# Nanobody mutations at the surface of a Rhizobium DUF982 protein

Target, a DUF982 domain-containing protein from Rhizobium: MKWHRSGEFSPLMLVVNGPEKYKLVATLWEAANMLTACWPIDDGEEYLTAIRACRDALHGDVSAEDAREALIRAADEAGIPVITVVH

Starting nanobody (VHH): QVQLQESGGGLVQPGGSLRLSCAASGFIFRSYNMRWYRQAPGEEREFVAFIARETGFVNYADSVKGRFTISRDNGKNTLYLQMNSLKPEDTAVYFCVARGGSGGGSWGQGTQVTVSS

The site is mostly helical, with target Thr36, Ile51, Arg52 and Arg55 on helices and Asp42 in a loop. In the binder's CDR2, Phe50 and Phe57 lie against target Thr36 and Ile51, Asn59 hydrogen-bonds to target Asn33 and Thr36, and Glu54 pairs with target Arg52. Binder Asn33 and Arg35, in CDR1, engage target Asp42, while CDR3 follows the neighboring target backbone.

Every structure and binding outcome here comes from prediction, with no experimental measurement. Residues are numbered sequentially along each chain, without an antibody numbering scheme. Each step mutates the best design so far, called the template, and is compared with it. All mutations are in the binder.

## 1. Positions 50, 53, 102 and 104

With Phe50→Tyr, Arg53→Trp, Ser102→Tyr and Gly104→Ile, the variant ranks far worse and has no reliable pose. Phe50 rests on target Thr36 and Ile51, where an added hydroxyl may be hard to accommodate. The other three positions make little contact, but their new bulk could also interfere.

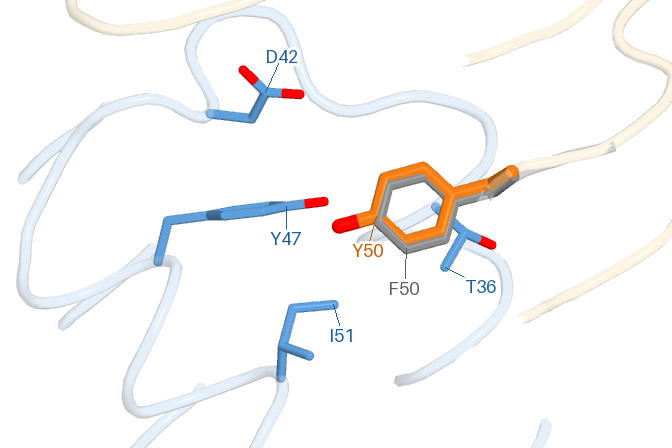
Phe50→Tyr overlaid on the template pose near target Thr36 and Ile51, with the old side chain gray, the new one orange and target residues blue. The close-ups each come from a single predicted structure, whose polar contacts are dashed; the text follows the consensus of the predictions, so the two can differ.

## 2. Positions 33, 50, 53 and 57

Asn33→Asp, Phe50→Trp, Arg53→Glu and Phe57→Leu send computed binding sharply down. The model cannot place the binder confidently. Binder Asn33 hydrogen-bonds to the backbone of target Asp42, so an aspartate here could meet charge repulsion. Both rings covering target Ile51 also change shape, which leaves several possible causes.

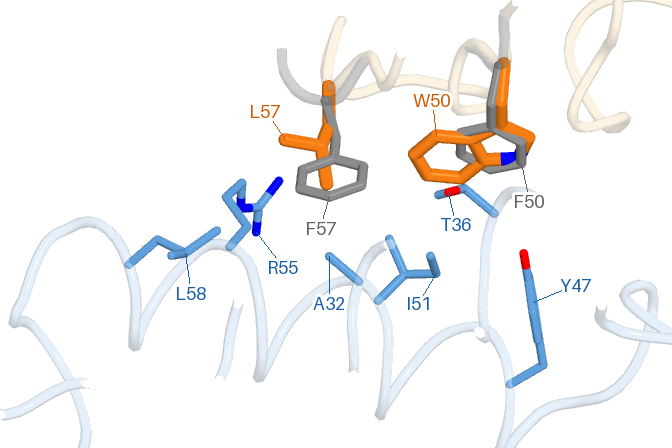
Phe57→Leu and Phe50→Trp on the template pose, beside target Thr36, Ile51 and Arg55.

## 3. Positions 54, 59, 99 and 101

The combination of Glu54→Gly, Asn59→Asp, Arg99→Gly and Gly101→Leu is far inferior by the score, and its docking is uncertain. Glycines cannot reproduce Glu54's salt bridge with target Arg52 or Arg99's hydrogen bonds to the backbone of target Trp39 and Pro40. Aspartate also lacks the hydrogen-bond donor of Asn59. These losses may add up.

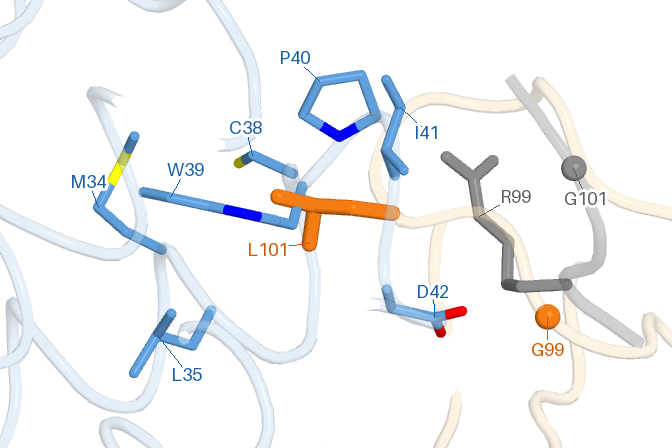
Gly101→Leu and Arg99→Gly superimposed on the template pose near target Trp39, Pro40 and Asp42.

## 4. Positions 50, 99, 102 and 104

After Phe50→Gln, Arg99→Tyr, Ser102→Phe and Gly104→Ser, the nanobody is much less likely to bind, by the model. No dependable pose emerges. Glutamine offers a polar amide where a ring covered target Ile51, and tyrosine lacks the multiple donors that arginine presents to target backbone carbonyls. Either change could contribute.

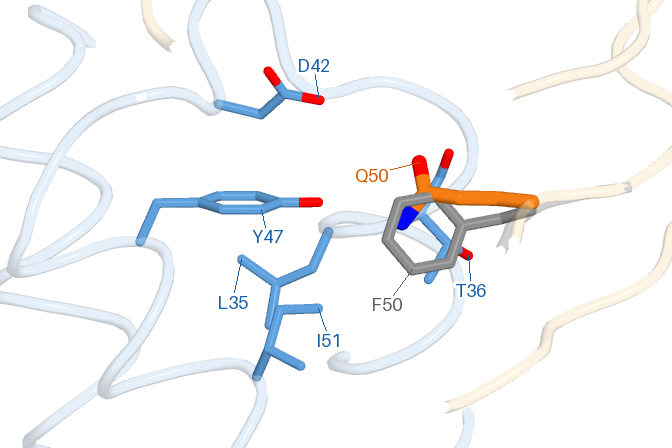
Phe50→Gln placed on the template pose, with target Thr36, Tyr47 and Ile51.

## 5. Positions 99 and 102

Arg99→Lys and Ser102→Arg leave computed binding about level. Lys99 gives up arginine's bonds to target Trp39 and Pro40 and only grazes target Asp42, while Arg102 brushes target Ile41. Glu54 also loses its packing against target Leu48. The Arg99 bonds therefore seem dispensable in this pairing. The starting design remains the template.

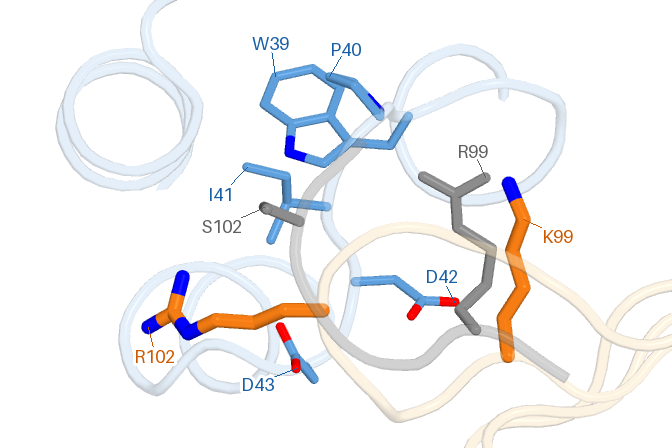
Arg99→Lys and Ser102→Arg beside the target stretch from Trp39 to Asp43.

## 6. Positions 50, 54, 57 and 103

The modelled interaction gets far weaker with Phe50→Tyr, Glu54→Arg, Phe57→Tyr and Gly103→Lys. The complex has no trustworthy arrangement. Reversing the charge at 54 would turn a salt bridge with target Arg52 into repulsion, and both phenylalanines over target Ile51 gain hydroxyls. This step cannot separate those effects.

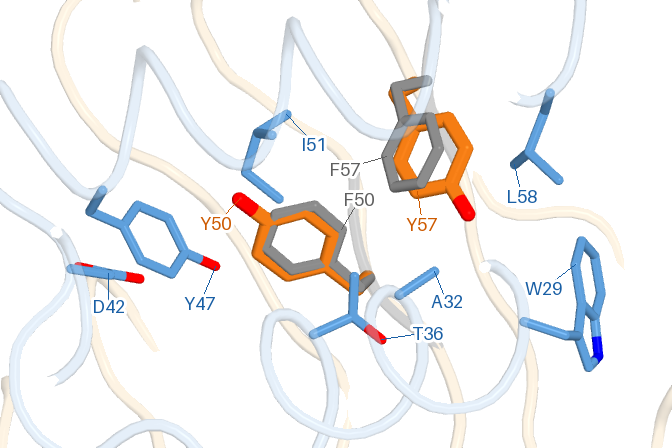
Phe57→Tyr and Phe50→Tyr overlaid on the template pose around target Thr36 and Ile51.

## 7. Positions 53, 57, 100 and 101

A variant carrying Arg53→Ile, Phe57→His, Gly100→Thr and Gly101→Tyr ranks much worse, without a settled pose. Histidine is smaller and more polar than the ring that lies on target Thr36, Ile51 and Arg55. Replacing two glycines may also restrict CDR3, where the Gly101 backbone hydrogen-bonds to target Asp43.

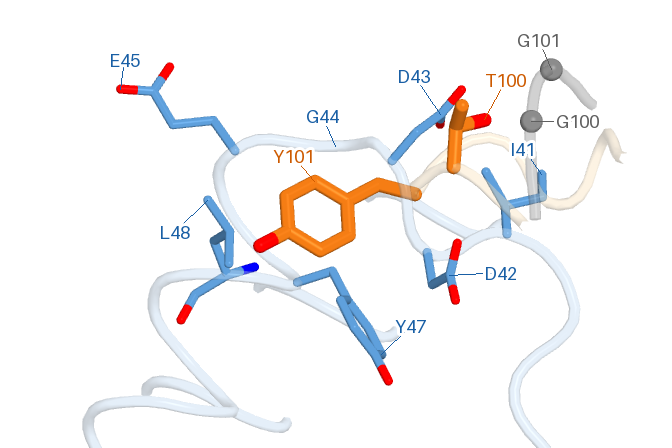
Gly101→Tyr and Gly100→Thr on the template pose near target Asp42, Asp43 and Glu45.

## 8. Positions 59 and 101

Computed binding falls steeply with Asn59→Val and Gly101→Asp, and the binder's placement becomes unreliable. Valine cannot make the side-chain hydrogen bonds that Asn59 forms with target Asn33 and Thr36. Asp101 would meanwhile bring negative charge toward target Asp43. Both are plausible penalties.

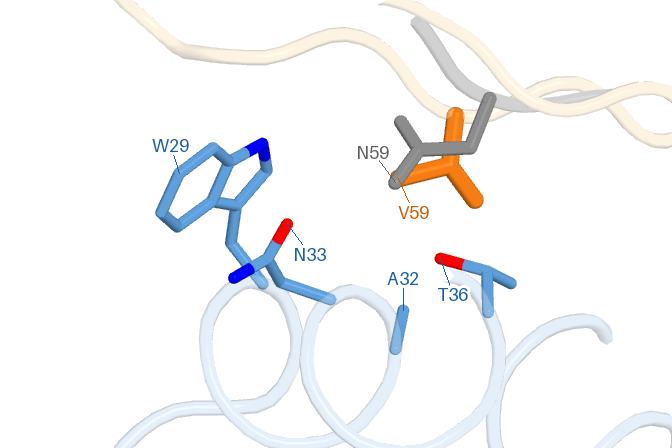
Asn59→Val next to target Trp29, Asn33 and Thr36.

## 9. Positions 33 and 50

Asn33→Ala with Phe50→Ser makes binding far less likely, by the model, which finds no convincing pose. Alanine removes the amide that contacts target Asp42, and serine is too small to cover target Thr36 and Ile51. At least one of the original side chains appears important.

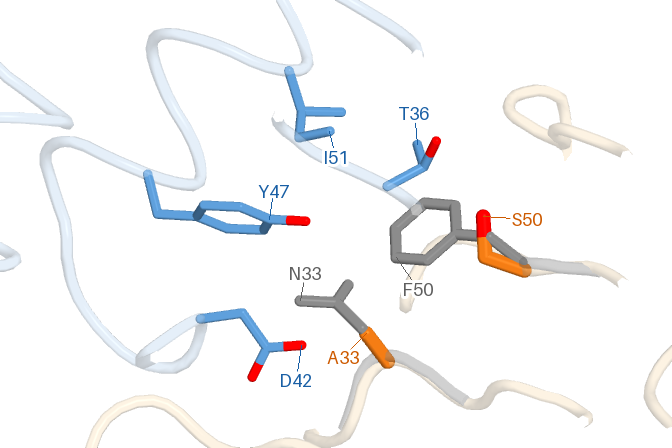
Phe50→Ser and Asn33→Ala superimposed on the template pose, with target Thr36, Asp42 and Ile51.

## 10. Positions 50, 53, 57 and 102

Phe50→Asp, Arg53→Asn, Phe57→Tyr and Ser102→Thr together are greatly inferior by the score. The docking is again unresolved. Putting a carboxylate against target Ile51 is a likely liability, since burying an unpaired charge is costly, although the other mutations may share responsibility.

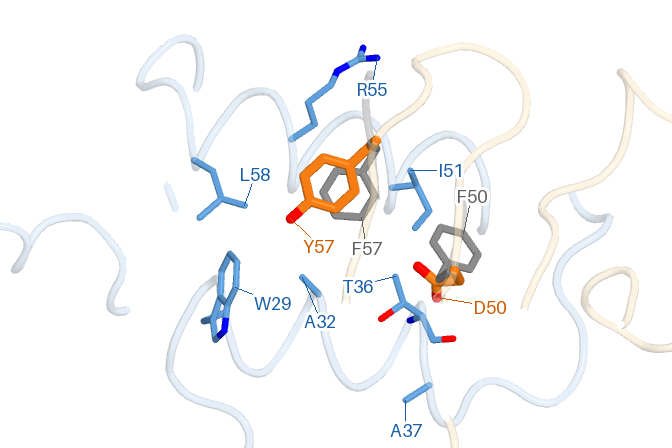
Phe57→Tyr and Phe50→Asp placed on the template pose near target Thr36, Ile51 and Arg55.

## 11. Positions 53, 54, 57 and 104

With Arg53→Leu, Glu54→Tyr, Phe57→Asn and Gly104→Glu, the modelled interaction becomes much weaker and no pose is credible. Tyr54 has no charge to pair with target Arg52, and Asn57 offers little nonpolar surface to target Ile51. Phe50 is retained, so it evidently cannot secure the interface alone.

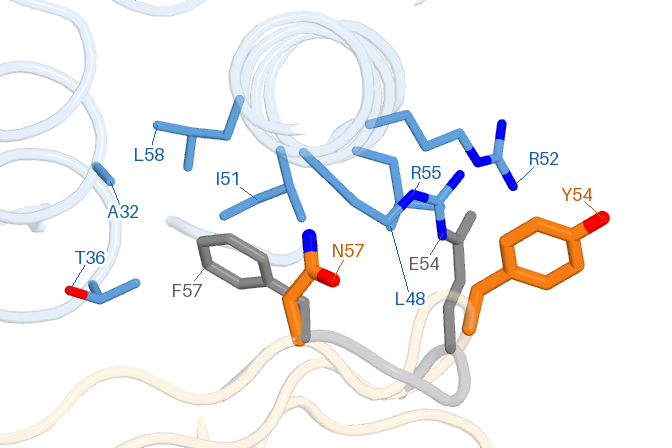
Glu54→Tyr and Phe57→Asn overlaid on the template pose beside target Ile51, Arg52 and Arg55.

## 12. Positions 59 and 102–104

Asn59→Thr, Ser102→Thr, Gly103→Leu and Gly104→Ser rank far below the template and yield no firm pose. Threonine is polar, but it may be too short to bridge target Asn33 and Thr36 as asparagine does. The two glycines only skim target Pro40, though replacing them could alter the shape of CDR3.

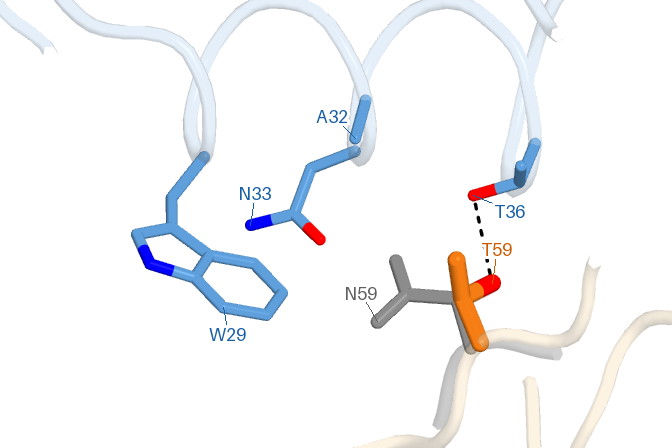
Asn59→Thr with target Ala32, Asn33 and Thr36.

## 13. Positions 32, 52, 99 and 102

Computed binding goes up with Tyr32→Thr, Ala52→Leu, Arg99→Lys and Ser102→Arg. Alanine at 52 hardly reaches target Ile51, whereas the longer leucine packs against it. Position 32 has no steady contact before or after.

In CDR3, Lys99 forms a backbone-to-backbone hydrogen bond with target Asp42, Gly101 gains similar bonds with target Trp39 and Pro40, and Arg102 lightly touches target Cys38 to Pro40. Less favorably, Glu54 leaves target Leu48, and binder Arg53 sits near the like charge of target Arg52.

The two CDR3 mutations were neutral in step 5, so the gain probably involves Leu52, Thr32 or their interplay with that loop. Leu52 offers the most direct explanation, but it is not tested alone. All four mutations pass into the new template.

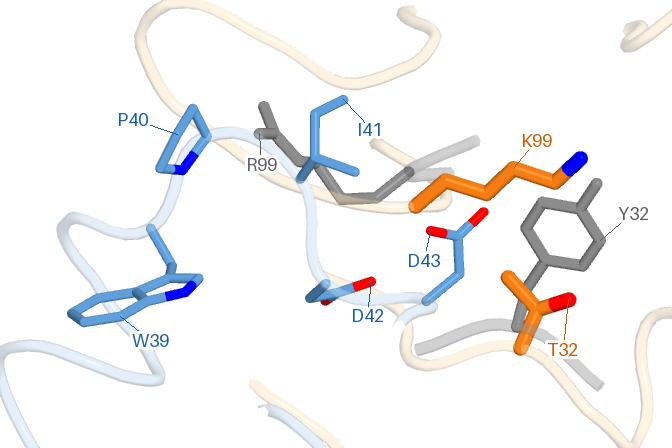
Arg99→Lys and Tyr32→Thr, shown with target Trp39, Pro40 and Asp42.

## 14. Positions 50 and 57

On this template, Phe50→Gly and Phe57→Tyr make the design much less likely to bind, by the model, and its pose is uncertain. Glycine removes the entire side chain covering target Thr36 and Ile51, while Tyr57 adds a hydroxyl to the ring on target Ile51 and Arg55. Leu52 apparently cannot compensate.

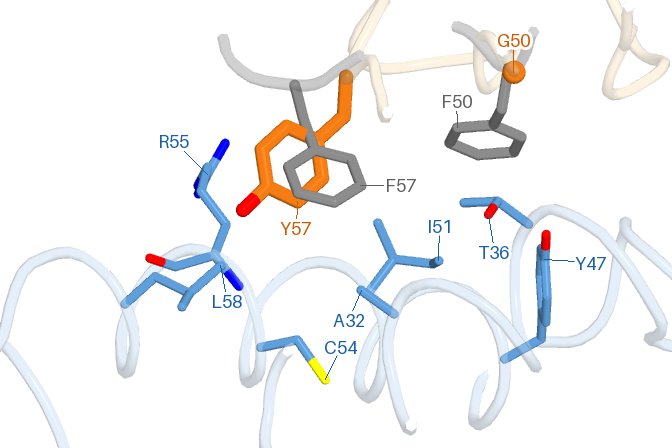
Phe57→Tyr and Phe50→Gly near target Thr36, Ile51 and Arg55.

## 15. Positions 52 and 102

The modelled interaction gets weaker with Leu52→Glu and Arg102→Lys. Glu52 still lies against target Ile51, but a charged group is probably a poorer partner for it than leucine. Lys102 makes only glancing contact with target Ala37 and Pro40. Also lost are a salt bridge from Glu54 to target Arg55 and the Gly101 backbone bond to target Pro40. Leu52 and Arg102 stay in the template.

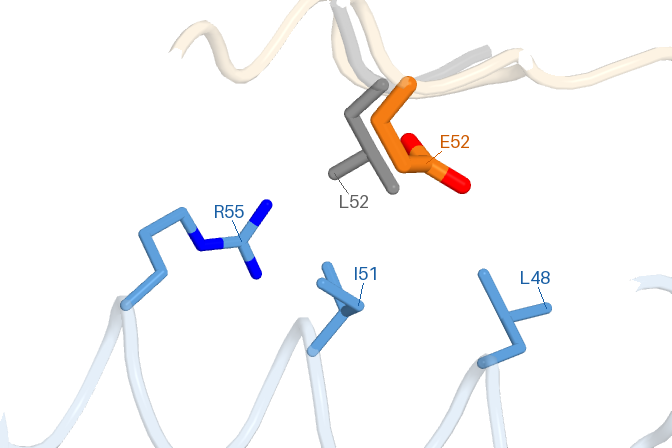
Leu52→Glu beside target Leu48, Ile51 and Arg55.

## 16. Positions 30 and 55

Arg30→Ser with Thr55→Gly is superior by the score. Neither new residue contacts the target steadily, and of the old pair only Thr55 grazed it, at target Arg55. Binder Arg35 and Tyr37 lose hydrogen bonds to the backbone of target Leu35 and Ala37, respectively, and Arg53 stops packing on target Leu48. The contacts do not explain the gain, though glycine might ease the CDR2 turn. Both mutations are carried forward.

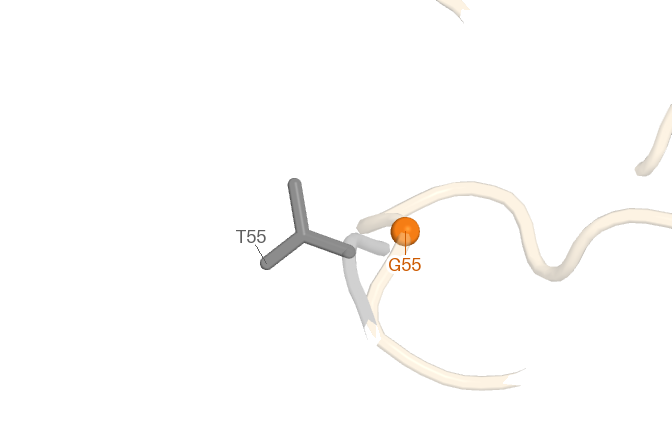
Thr55→Gly, with no target residue near enough to be drawn.

## 17. Positions 33, 50, 53 and 101

Asn33→Thr, Phe50→Leu, Arg53→Asp and Gly101→Trp drive computed binding far down, leaving no reliable pose. Asp53 should relieve the repulsion with target Arg52, but any benefit is masked. The variant also changes the side chain contacting target Asp42, removes a ring from target Thr36 and Ile51, and adds bulk at Gly101, which now has no steady contact.

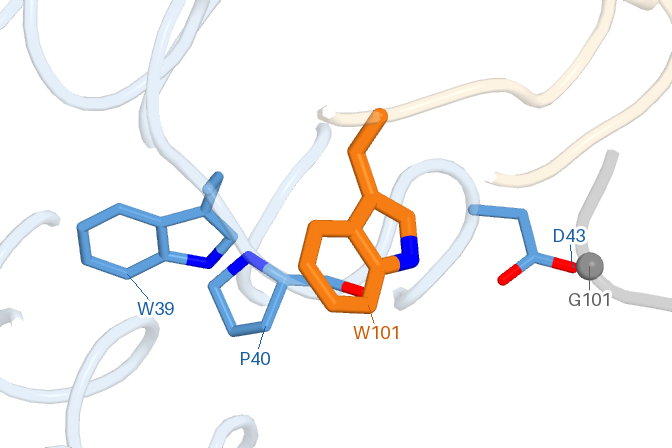
Gly101→Trp on the template pose near target Trp39, Pro40 and Asp43.

## 18. Positions 57 and 100

The variant with Phe57→Trp and Gly100→Tyr ranks far worse. Trp57 keeps phenylalanine's contacts with target Ile51 and Arg55 and extends to target Ala32 and Thr36. Tyr100 newly packs against target Asp43, as does Arg102 against target Ile41. These added contacts do not account for the decline, and they show that covering more surface need not improve the prediction. The template is unchanged.

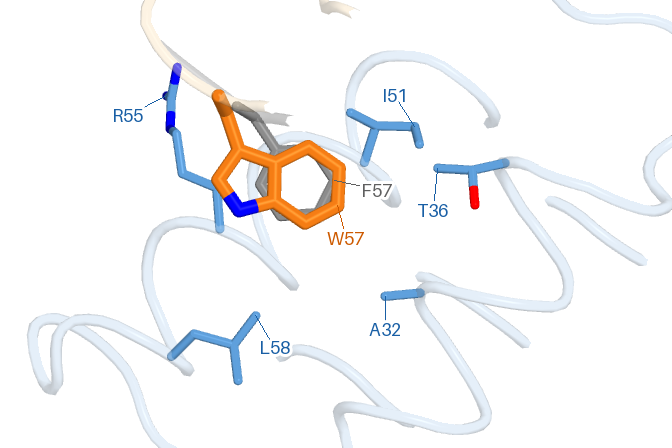
Phe57→Trp among target Ala32, Thr36, Ile51 and Arg55.

## The best design and what the target favors

The best design is the template from step 16: QVQLQESGGGLVQPGGSLRLSCAASGFIFSSTNMRWYRQAPGEEREFVAFILREGGFVNYADSVKGRFTISRDNGKNTLYLQMNSLKPEDTAVYFCVAKGGRGGGSWGQGTQVTVSS

It carries Arg30→Ser, Tyr32→Thr, Ala52→Leu, Thr55→Gly, Arg99→Lys and Ser102→Arg. It ranks far better than the start, and its predicted interface is moderately confident.

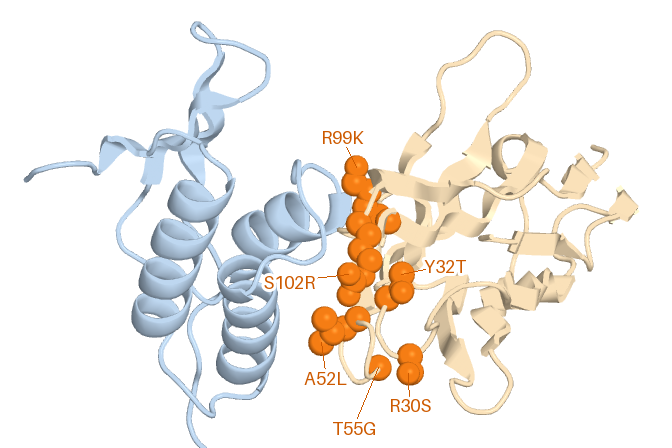
The final complex, with the target pale blue, the binder pale orange and side chains that differ from the start as orange spheres.

The predictions favor a nonpolar cluster of binder Phe50, Leu52 and Phe57 around target Ile51, with framework Phe47 on target Thr36 and Ala37. Specific polar contacts surround it. Binder Asn33 engages target Asp42, and Arg35 forms a salt bridge with that aspartate while hydrogen-bonding to target Tyr47 and the Thr36 backbone. Asn59 bridges target Asn33 and Thr36, and the acidic Glu54 pairs with target Arg52 and Arg55.

Every variant that replaces binder Asn33, Phe50, Glu54, Phe57 or Asn59 ranks far worse, although each also carries other mutations. The same holds for the CDR3 glycines at 100, 101, 103 and 104, even though that loop has no steady contact in the final model. The predictions thus favor keeping these residues, and avoiding charge against target Ile51, acidic groups near target Asp42 and Asp43, and bulk in place of the CDR3 glycines.